User: The target is an Hpt domain protein from Rhodobacterales: MIDWPRVAELRDEIGVTEFDEVVPLFLQEVEATIADLPLRLHSAPETEAALHSLRGSALNLGFSAFAAICDDYEKTASAGDTAGIDMTLIAGLYEQSREAFLRDLPNQIAA

The starting antibody Fv, numbered sequentially along each chain, is: VH: QVQLVQSGAEVKKPGASVKVSCKASGYKFKLYNMHWVRQAPGQGLEWMGYIFPIKGFTKYNEKFKGKATMTSDTSASTAYMELSSLRSDDTAVYYCARNDIAITGFDYWGQGTTVTVSS VL: DIVMTQSPSTLSASVGDRVTITCKASQSIGLRLAWYQQKPGKAPKLLISDAFRLQSGVPSRFSGSGSGTEFTLTISSLQPDDFATYFCQQHFILSSTFGQGTKLEIK

Backbone model:
Amino acid sequence: MIDWPRVAELRDEIGVTEFDEVVPLFLQEVEATIADLPLRLHSAPETEAALHSLRGSALNLGFSAFAAICDDYEKTASAGDTAGIDMTLIAGLYEQSREAFLRDLPNQIAA
Amino acid sequence: QVQLVQSGAEVKKPGASVKVSCKASGYKFKLYNMHWVRQAPGQGLEWMGYIFPIKGFTKYNEKFKGKATMTSDTSASTAYMELSSLRSDDTAVYYCARNDIAITGFDYWGQGTTVTVSS
Amino acid sequence: DIVMTQSPSTLSASVGDRVTITCKASQSIGLRLAWYQQKPGKAPKLLISDAFRLQSGVPSRFSGSGSGTEFTLTISSLQPDDFATYFCQQHFILSSTFGQGTKLEIK
Repeated sequence: MIDWPRVAELRDEIGVTEFDEVVPLFLQEVEATIADLPLRLHSAPETEAALHSLRGSALNLGFSAFAAICDDYEKTASAGDTAGIDMTLIAGLYEQSREAFLRDLPNQIAA
Repeated sequence: QVQLVQSGAEVKKPGASVKVSCKASGYKFKLYNMHWVRQAPGQGLEWMGYIFPIKGFTKYNEKFKGKATMTSDTSASTAYMELSSLRSDDTAVYYCARNDIAITGFDYWGQGTTVTVSS
Repeated sequence: DIVMTQSPSTLSASVGDRVTITCKASQSIGLRLAWYQQKPGKAPKLLISDAFRLQSGVPSRFSGSGSGTEFTLTISSLQPDDFATYFCQQHFILSSTFGQGTKLEIK
């Protein structure tokens, strides 16, 4: 669900203080993009761009399972098909990833 | 100390507009969502939308699209909500409320601004 | 839109009673539910975040439970200060909806 080695790599790359400020920004960006995605589904290029952005942010947070579904749907949108994109699955898997991340972050970082 | 201080009560005529301010202090204003909630007399709470100041992202409850406009001035740590084309059923208390994206719900609220629309 | 339905709408109870207020979501919201207390003329006060998490300064007689679509706020032994209106709120993916409220009145 969460790639904790990747999370630790991000923290090491940007520093502890910056990490504490960057995490809320990534969560906000991901949630804003998910919230706006239904409005983009009429356009395969706009959908592809949004999913590309989601995958990038998801990988930075270590949300590996969520990033995988964003990647699969990005490929589908790249082929011009947005009808099969399941918004309930996207939002649900994000929420599971967010919950796991926030619950375990203090233990994974403090070590 | 986190504090949200809203502008004072307003009395307006139908067709006018009003701009409510919400000045924040005691935290990094740009890193938190600011939500707006209304409560008509004797009624429940109704979510209107939010702004994320650092990105300027907004999302409105569909009911208030075209009615409400949410903005912010990060240098003044102040959020604004403007209501246009006021009607008598816009009479309510309007709250600003902060959200930390890492928790569910609004942990700090302004004191409320009463907007009364009467002829 | 996610509809939040509270029950009951009004509850009459006495000091010392155990009370339960229920909130139902029209679709799963995981743990993304908050509970508020509101007294007349005051802004709402956050009591519980993430369905279970008691906020600082909130008495331990308040507790929350549930996940998915059904949630419960429990007050184990009512005190005079607890007579107020209670709201649930979903806050899923930057969107929010409040329940209609439960007015808790002295019997």

Reply: All structures and binding outcomes here are computed predictions, and none has been measured.

User: The first step changes heavy-chain asparagine 33 to valine. The asparagine hydrogen-bonds to target Gln28. Is binding up, down or flat?

Reply: Sharply down, by prediction. The variant has no reliable docking position. Valine's side chain cannot form hydrogen bonds, so the link to Gln28 is probably an important anchor.

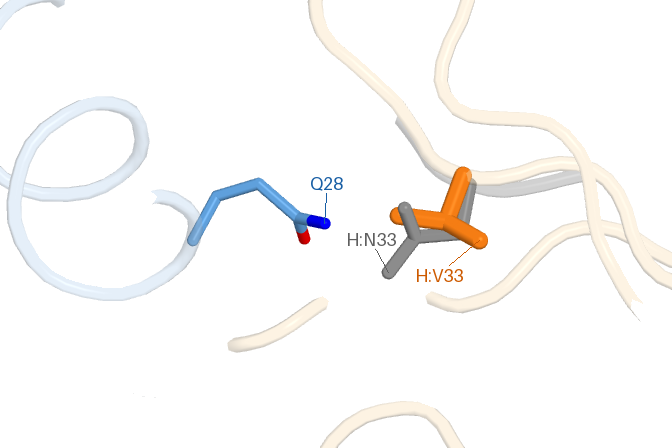
Heavy-chain asparagine 33 to valine is overlaid on the earlier pose beside target Gln28, with the old side chain gray, the new one orange and the target blue. Dashes in these pictures mark polar contacts in a single prediction; only those that persist from model to model count as bonds in the text.

User: Take heavy-chain alanine 102 to leucine. The alanine touches target Leu102, and its backbone hydrogen-bonds to target Arg98. Is this variant a weaker or stronger partner?

Reply: Stronger, the prediction suggests, and it becomes the baseline. Leucine keeps the same contacts, so they do not explain the gain, though its larger nonpolar side chain may fill the space better.

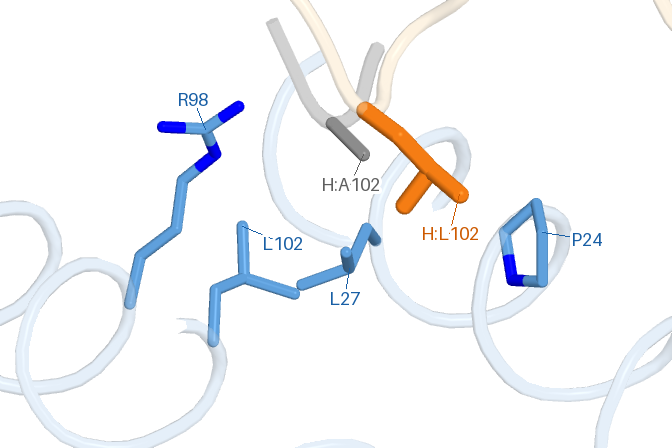
Heavy-chain alanine 102 to leucine is shown with target Pro24, Leu27, Arg98 and Leu102.

User: Heavy-chain Ile101 rests against target Pro24, Leu27, Gln28 and Glu31, with a backbone hydrogen bond to Arg98. True or false: isoleucine 101 to aspartate boosts affinity.

Reply: False; predicted affinity falls steeply, and no dependable binding arrangement emerges. Aspartate likely removes nonpolar packing while burying a negative charge beside target Glu31.

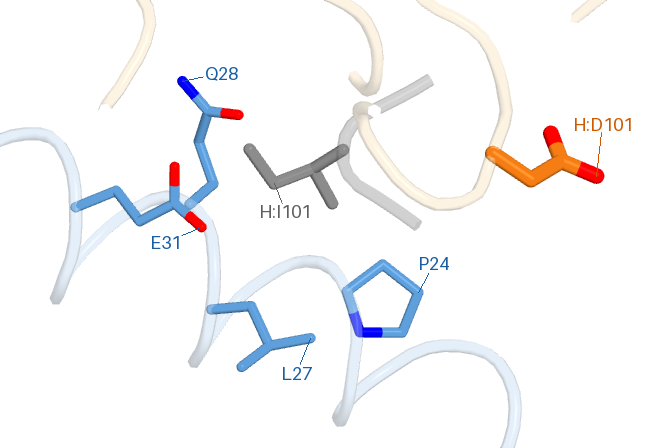
Heavy-chain isoleucine 101 to aspartate is overlaid on the earlier pose among target Pro24, Leu27, Gln28 and Glu31.

User: Light-chain Arg32 forms salt bridges with target Glu31 and Glu95, leans on Glu95, and sits near the similarly charged Arg98. Is arginine 32 to lysine favourable or unfavourable for binding?

Reply: Strongly unfavourable, as modelled. The antibody cannot be placed with confidence. Lysine keeps the positive charge, which suggests that arginine's reach and broad hydrogen-bonding tip matter too.

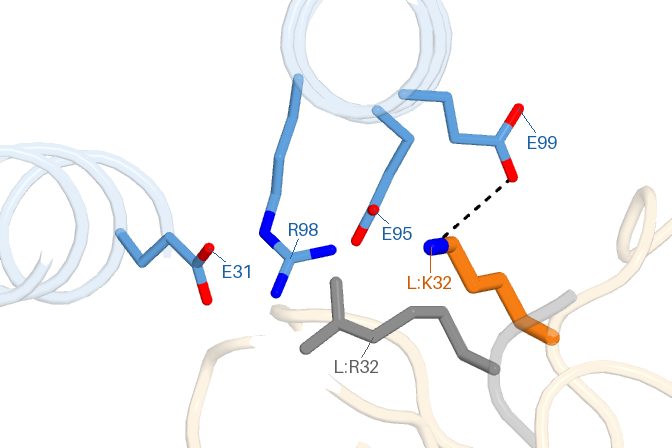
Light-chain arginine 32 to lysine appears with target Glu31, Glu95, Arg98 and Glu99.

User: At that same site between the target glutamates, does light-chain arginine 32 to tyrosine improve recognition?

Reply: No, predicted recognition worsens greatly, again with no convincing complex. Tyrosine offers bulk and a hydroxyl group, but presumably neither can stand in for the salt bridges.

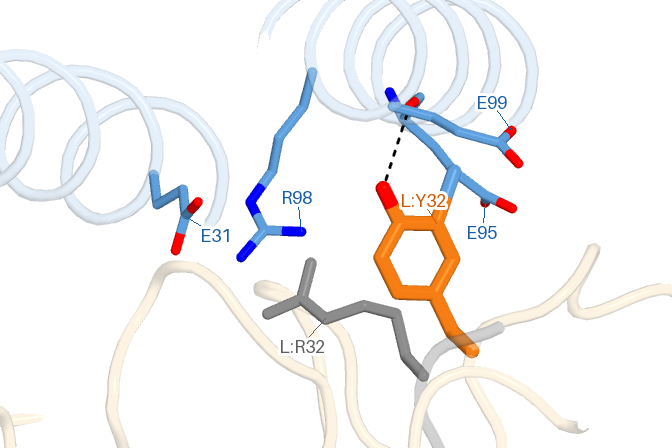
Light-chain arginine 32 to tyrosine is drawn beside target Glu31, Glu95, Arg98 and Glu99.

User: Light-chain Leu94 lies against target Gln28, Glu31 and Ala32. How does leucine 94 to asparagine alter recognition?

Reply: Recognition is predicted to worsen. Asparagine hydrogen-bonds to the backbone of target Glu31 and touches Glu31 and Ala35, while heavy-chain Phe57 gains contact with target Asp36. However, heavy-chain Leu102 loses its backbone bond to target Arg98, and light-chain Phe92 and Ile93 part from target Ala91 and Glu31, respectively. The new bond apparently does not repay this wider disturbance.

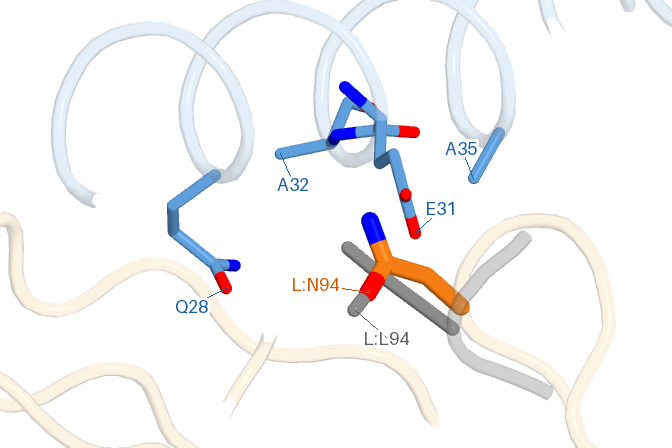
Light-chain leucine 94 to asparagine is shown with target Gln28, Glu31, Ala32 and Ala35.

User: Light-chain arginine 32 to glutamate replaces the residue bridging target Glu31 and Glu95. Does binding go up, go down or stay flat?

Reply: Computed binding goes far down, and no trustworthy placement remains. Reversing the charge probably turns attraction to those glutamates into repulsion, outweighing any benefit near target Arg98.

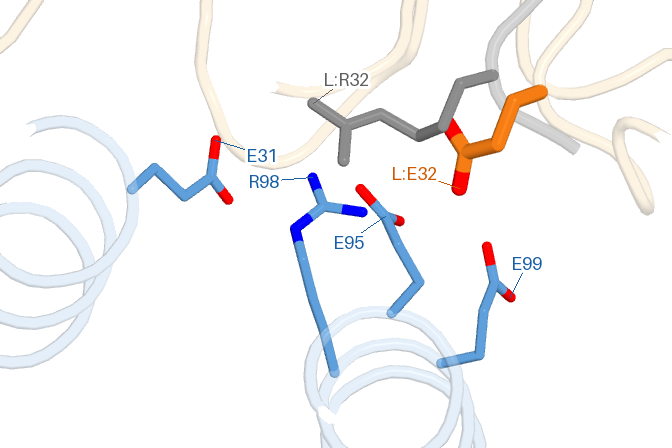
Light-chain arginine 32 to glutamate appears among target Glu31, Glu95, Arg98 and Glu99.

User: Light-chain Gly30 has no consistent contact with the target. Does glycine 30 to phenylalanine make a weaker or stronger partner?

Reply: A much stronger one, by prediction, so this replacement joins heavy-chain Leu102 in the baseline. The ring settles against target Gly92 and Glu95. Because Gly92 has no side chain, it likely leaves an open patch of helix that a flat ring can cover.

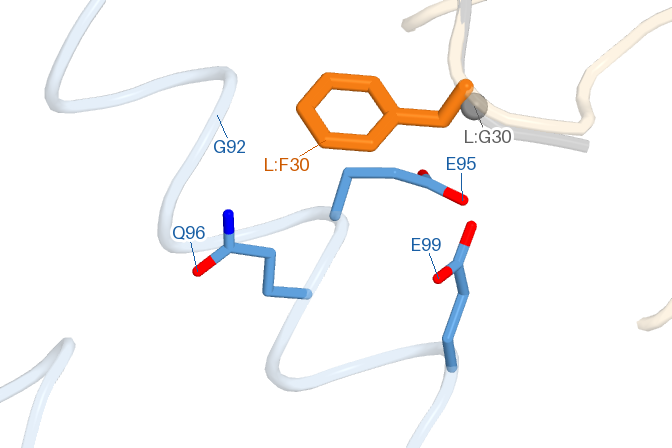
Light-chain glycine 30 to phenylalanine is drawn with target Gly92, Glu95, Gln96 and Glu99.

User: That ring now covers target Gly92 and Glu95. True or false: light-chain phenylalanine 30 to arginine raises affinity.

Reply: False; expected affinity goes down, and phenylalanine stays. Arginine contacts target Gln96 and Glu99 instead, forming a salt bridge with the latter. Meanwhile, light-chain Arg32 loses its bridge to target Glu31, light-chain Leu94 leaves target Gln28, and heavy-chain Phe52 leaves target Leu25. The new charge pair seems a poor trade for the ring's fit and those contacts.

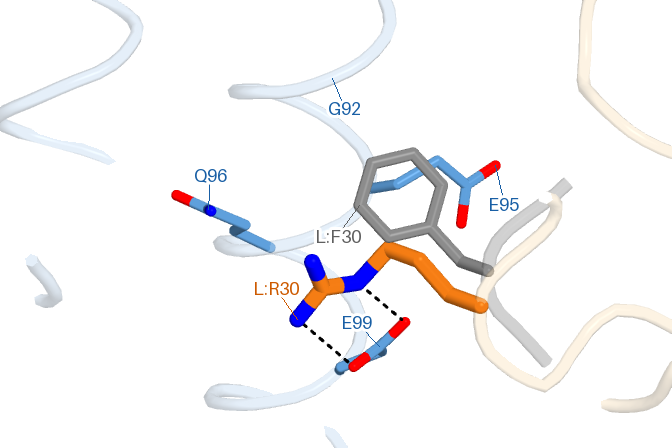
Light-chain phenylalanine 30 to arginine is shown beside target Gly92, Glu95, Gln96 and Glu99.

User: Heavy-chain Leu31 touches target Leu25. State whether leucine 31 to phenylalanine is favourable or unfavourable for binding.

Reply: Neither; it looks neutral in the prediction, so the baseline stands. Phenylalanine also meets Leu25, and its extra bulk apparently adds little.

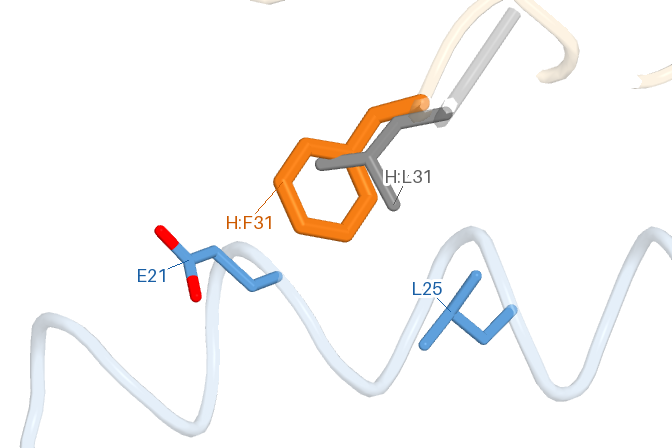
Heavy-chain leucine 31 to phenylalanine appears with target Glu21 and Leu25.

User: Heavy-chain Ile54 also sits against target Leu25. Does isoleucine 54 to valine confer better recognition?

Reply: No, modelled recognition is essentially unaffected, and isoleucine is kept. The shorter valine only grazes Leu25, suggesting that this particular contact contributes little.

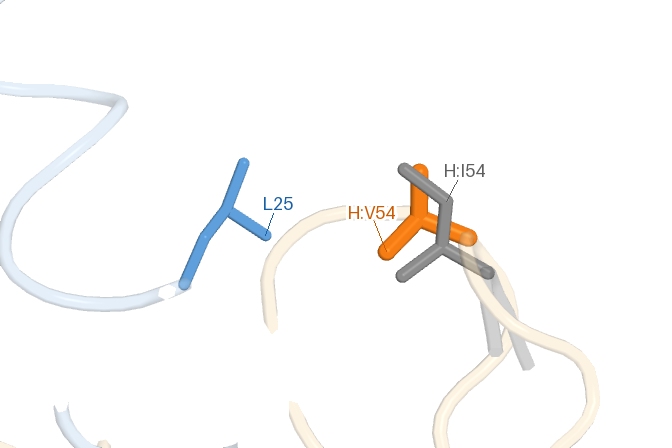
Heavy-chain isoleucine 54 to valine is drawn next to target Leu25.

User: The next step is light-chain arginine 32 to asparagine, at the position paired with target Glu31 and Glu95. How does recognition change?

Reply: It worsens greatly in the prediction. Asparagine hydrogen-bonds to Glu95, but the salt bridges are gone. Taken with lysine, tyrosine and glutamate, this suggests that the site needs arginine's charge, length and shape together.

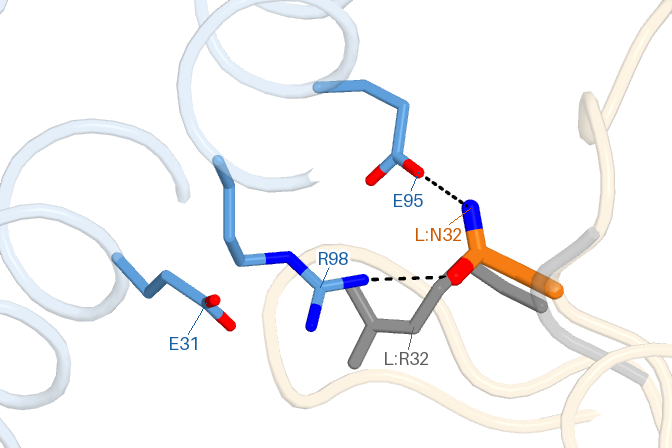
Light-chain arginine 32 to asparagine is shown with target Glu31, Glu95 and Arg98.

User: Return to the heavy-chain leucine beside target Leu25. After leucine 31 to arginine, is binding up, down or flat?

Reply: About flat, as computed, so leucine remains. Arginine touches target Pro24 instead. With both an aromatic and a charged replacement tolerated, this position seems permissive.

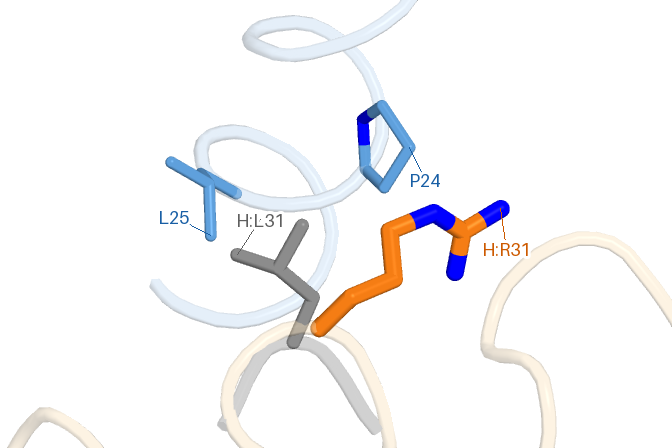
Heavy-chain leucine 31 to arginine appears beside target Pro24 and Leu25.

User: In the baseline, heavy-chain Phe57 rests on target Ala32. Is the phenylalanine 57 to arginine variant a weaker or stronger partner?

Reply: Stronger, as modelled, and it becomes the baseline. Arginine keeps the Ala32 contact and adds a hydrogen bond to target Gln28, although light-chain Leu94 loses touch with that residue. Arginine's long stem probably preserves the packing while its tip supplies a bond that phenylalanine cannot.

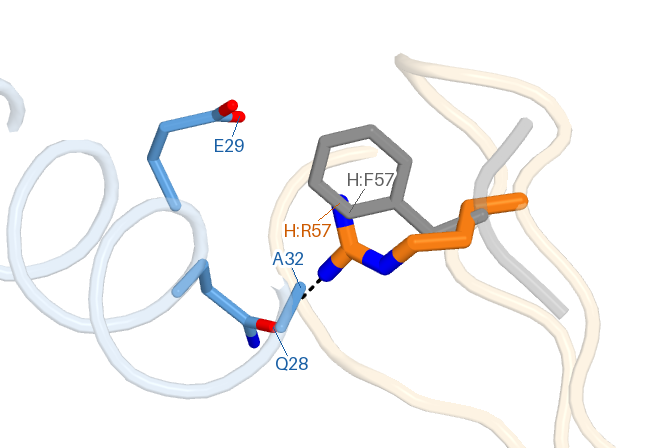
Heavy-chain phenylalanine 57 to arginine is drawn with target Gln28, Glu29 and Ala32.

User: Light-chain Leu94 now contacts target Glu31 and Ala32. True or false: leucine 94 to lysine increases affinity.

Reply: False; predicted affinity drops sharply. Lysine hydrogen-bonds to target Gln28 and touches Glu31, Ala32 and Ala35, but the antibody shifts on the target, and heavy-chain Phe52 loses contact with target Leu25. As with asparagine, a polar side chain here seems to gain a local bond at the expense of the overall fit.

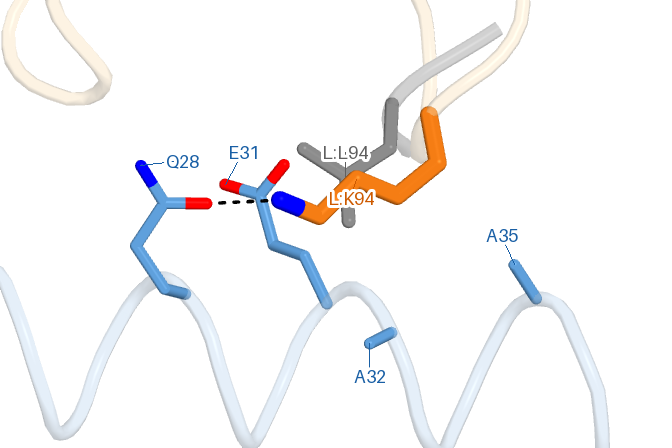
Light-chain leucine 94 to lysine is shown among target Gln28, Glu31, Ala32 and Ala35.

User: Which design ranks best overall?

Reply: The one combining heavy-chain alanine 102 to leucine, light-chain glycine 30 to phenylalanine and heavy-chain phenylalanine 57 to arginine. Its predicted binding is far better than the starting design's, and its interface is modelled with confidence.

Its sequence is: VH: QVQLVQSGAEVKKPGASVKVSCKASGYKFKLYNMHWVRQAPGQGLEWMGYIFPIKGRTKYNEKFKGKATMTSDTSASTAYMELSSLRSDDTAVYYCARNDILITGFDYWGQGTTVTVSS VL: DIVMTQSPSTLSASVGDRVTITCKASQSIFLRLAWYQQKPGKAPKLLISDAFRLQSGVPSRFSGSGSGTEFTLTISSLQPDDFATYFCQQHFILSSTFGQGTKLEIK

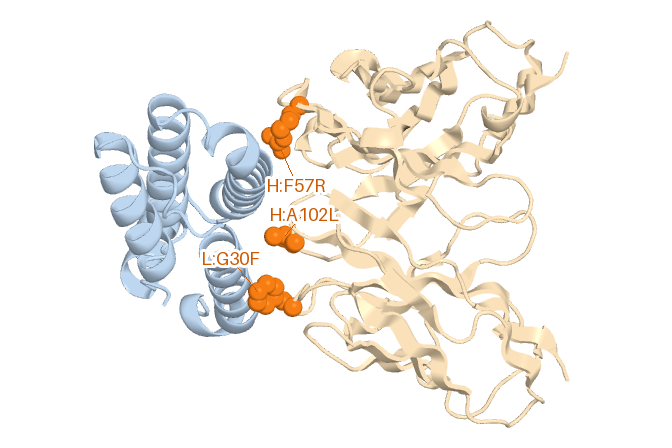
The whole final complex shows the target in pale blue and the antibody in pale orange, with side chains that differ from the start as orange spheres.

User: What does this target want from a binder?

Reply: The predictions favour specific polar anchors surrounded by nonpolar packing on the target's helices. The core is light-chain Arg32 bridging target Glu31 and Glu95, heavy-chain Asn33 bonding to target Gln28, and heavy-chain Ile101 filling the patch around target Pro24 and Leu27. The backbones of heavy-chain residues 101 and 102 hold target Arg98.

Around that core, they favour an aromatic ring at light-chain 30 over target Gly92, leucine rather than alanine at heavy-chain 102, arginine at heavy-chain 57 reaching target Gln28, and leucine at light-chain 94 against target Glu31 and Ala32. Heavy-chain 31 accepts varied side chains, and heavy-chain 54 tolerates valine.

They argue against replacing light-chain Arg32, even with lysine, removing the hydrogen-bonding group at heavy-chain 33, or putting an acid at heavy-chain 101. They also disfavour trading packing for polar contacts at light-chain 30 and 94, where new bonds come with losses elsewhere in the interface.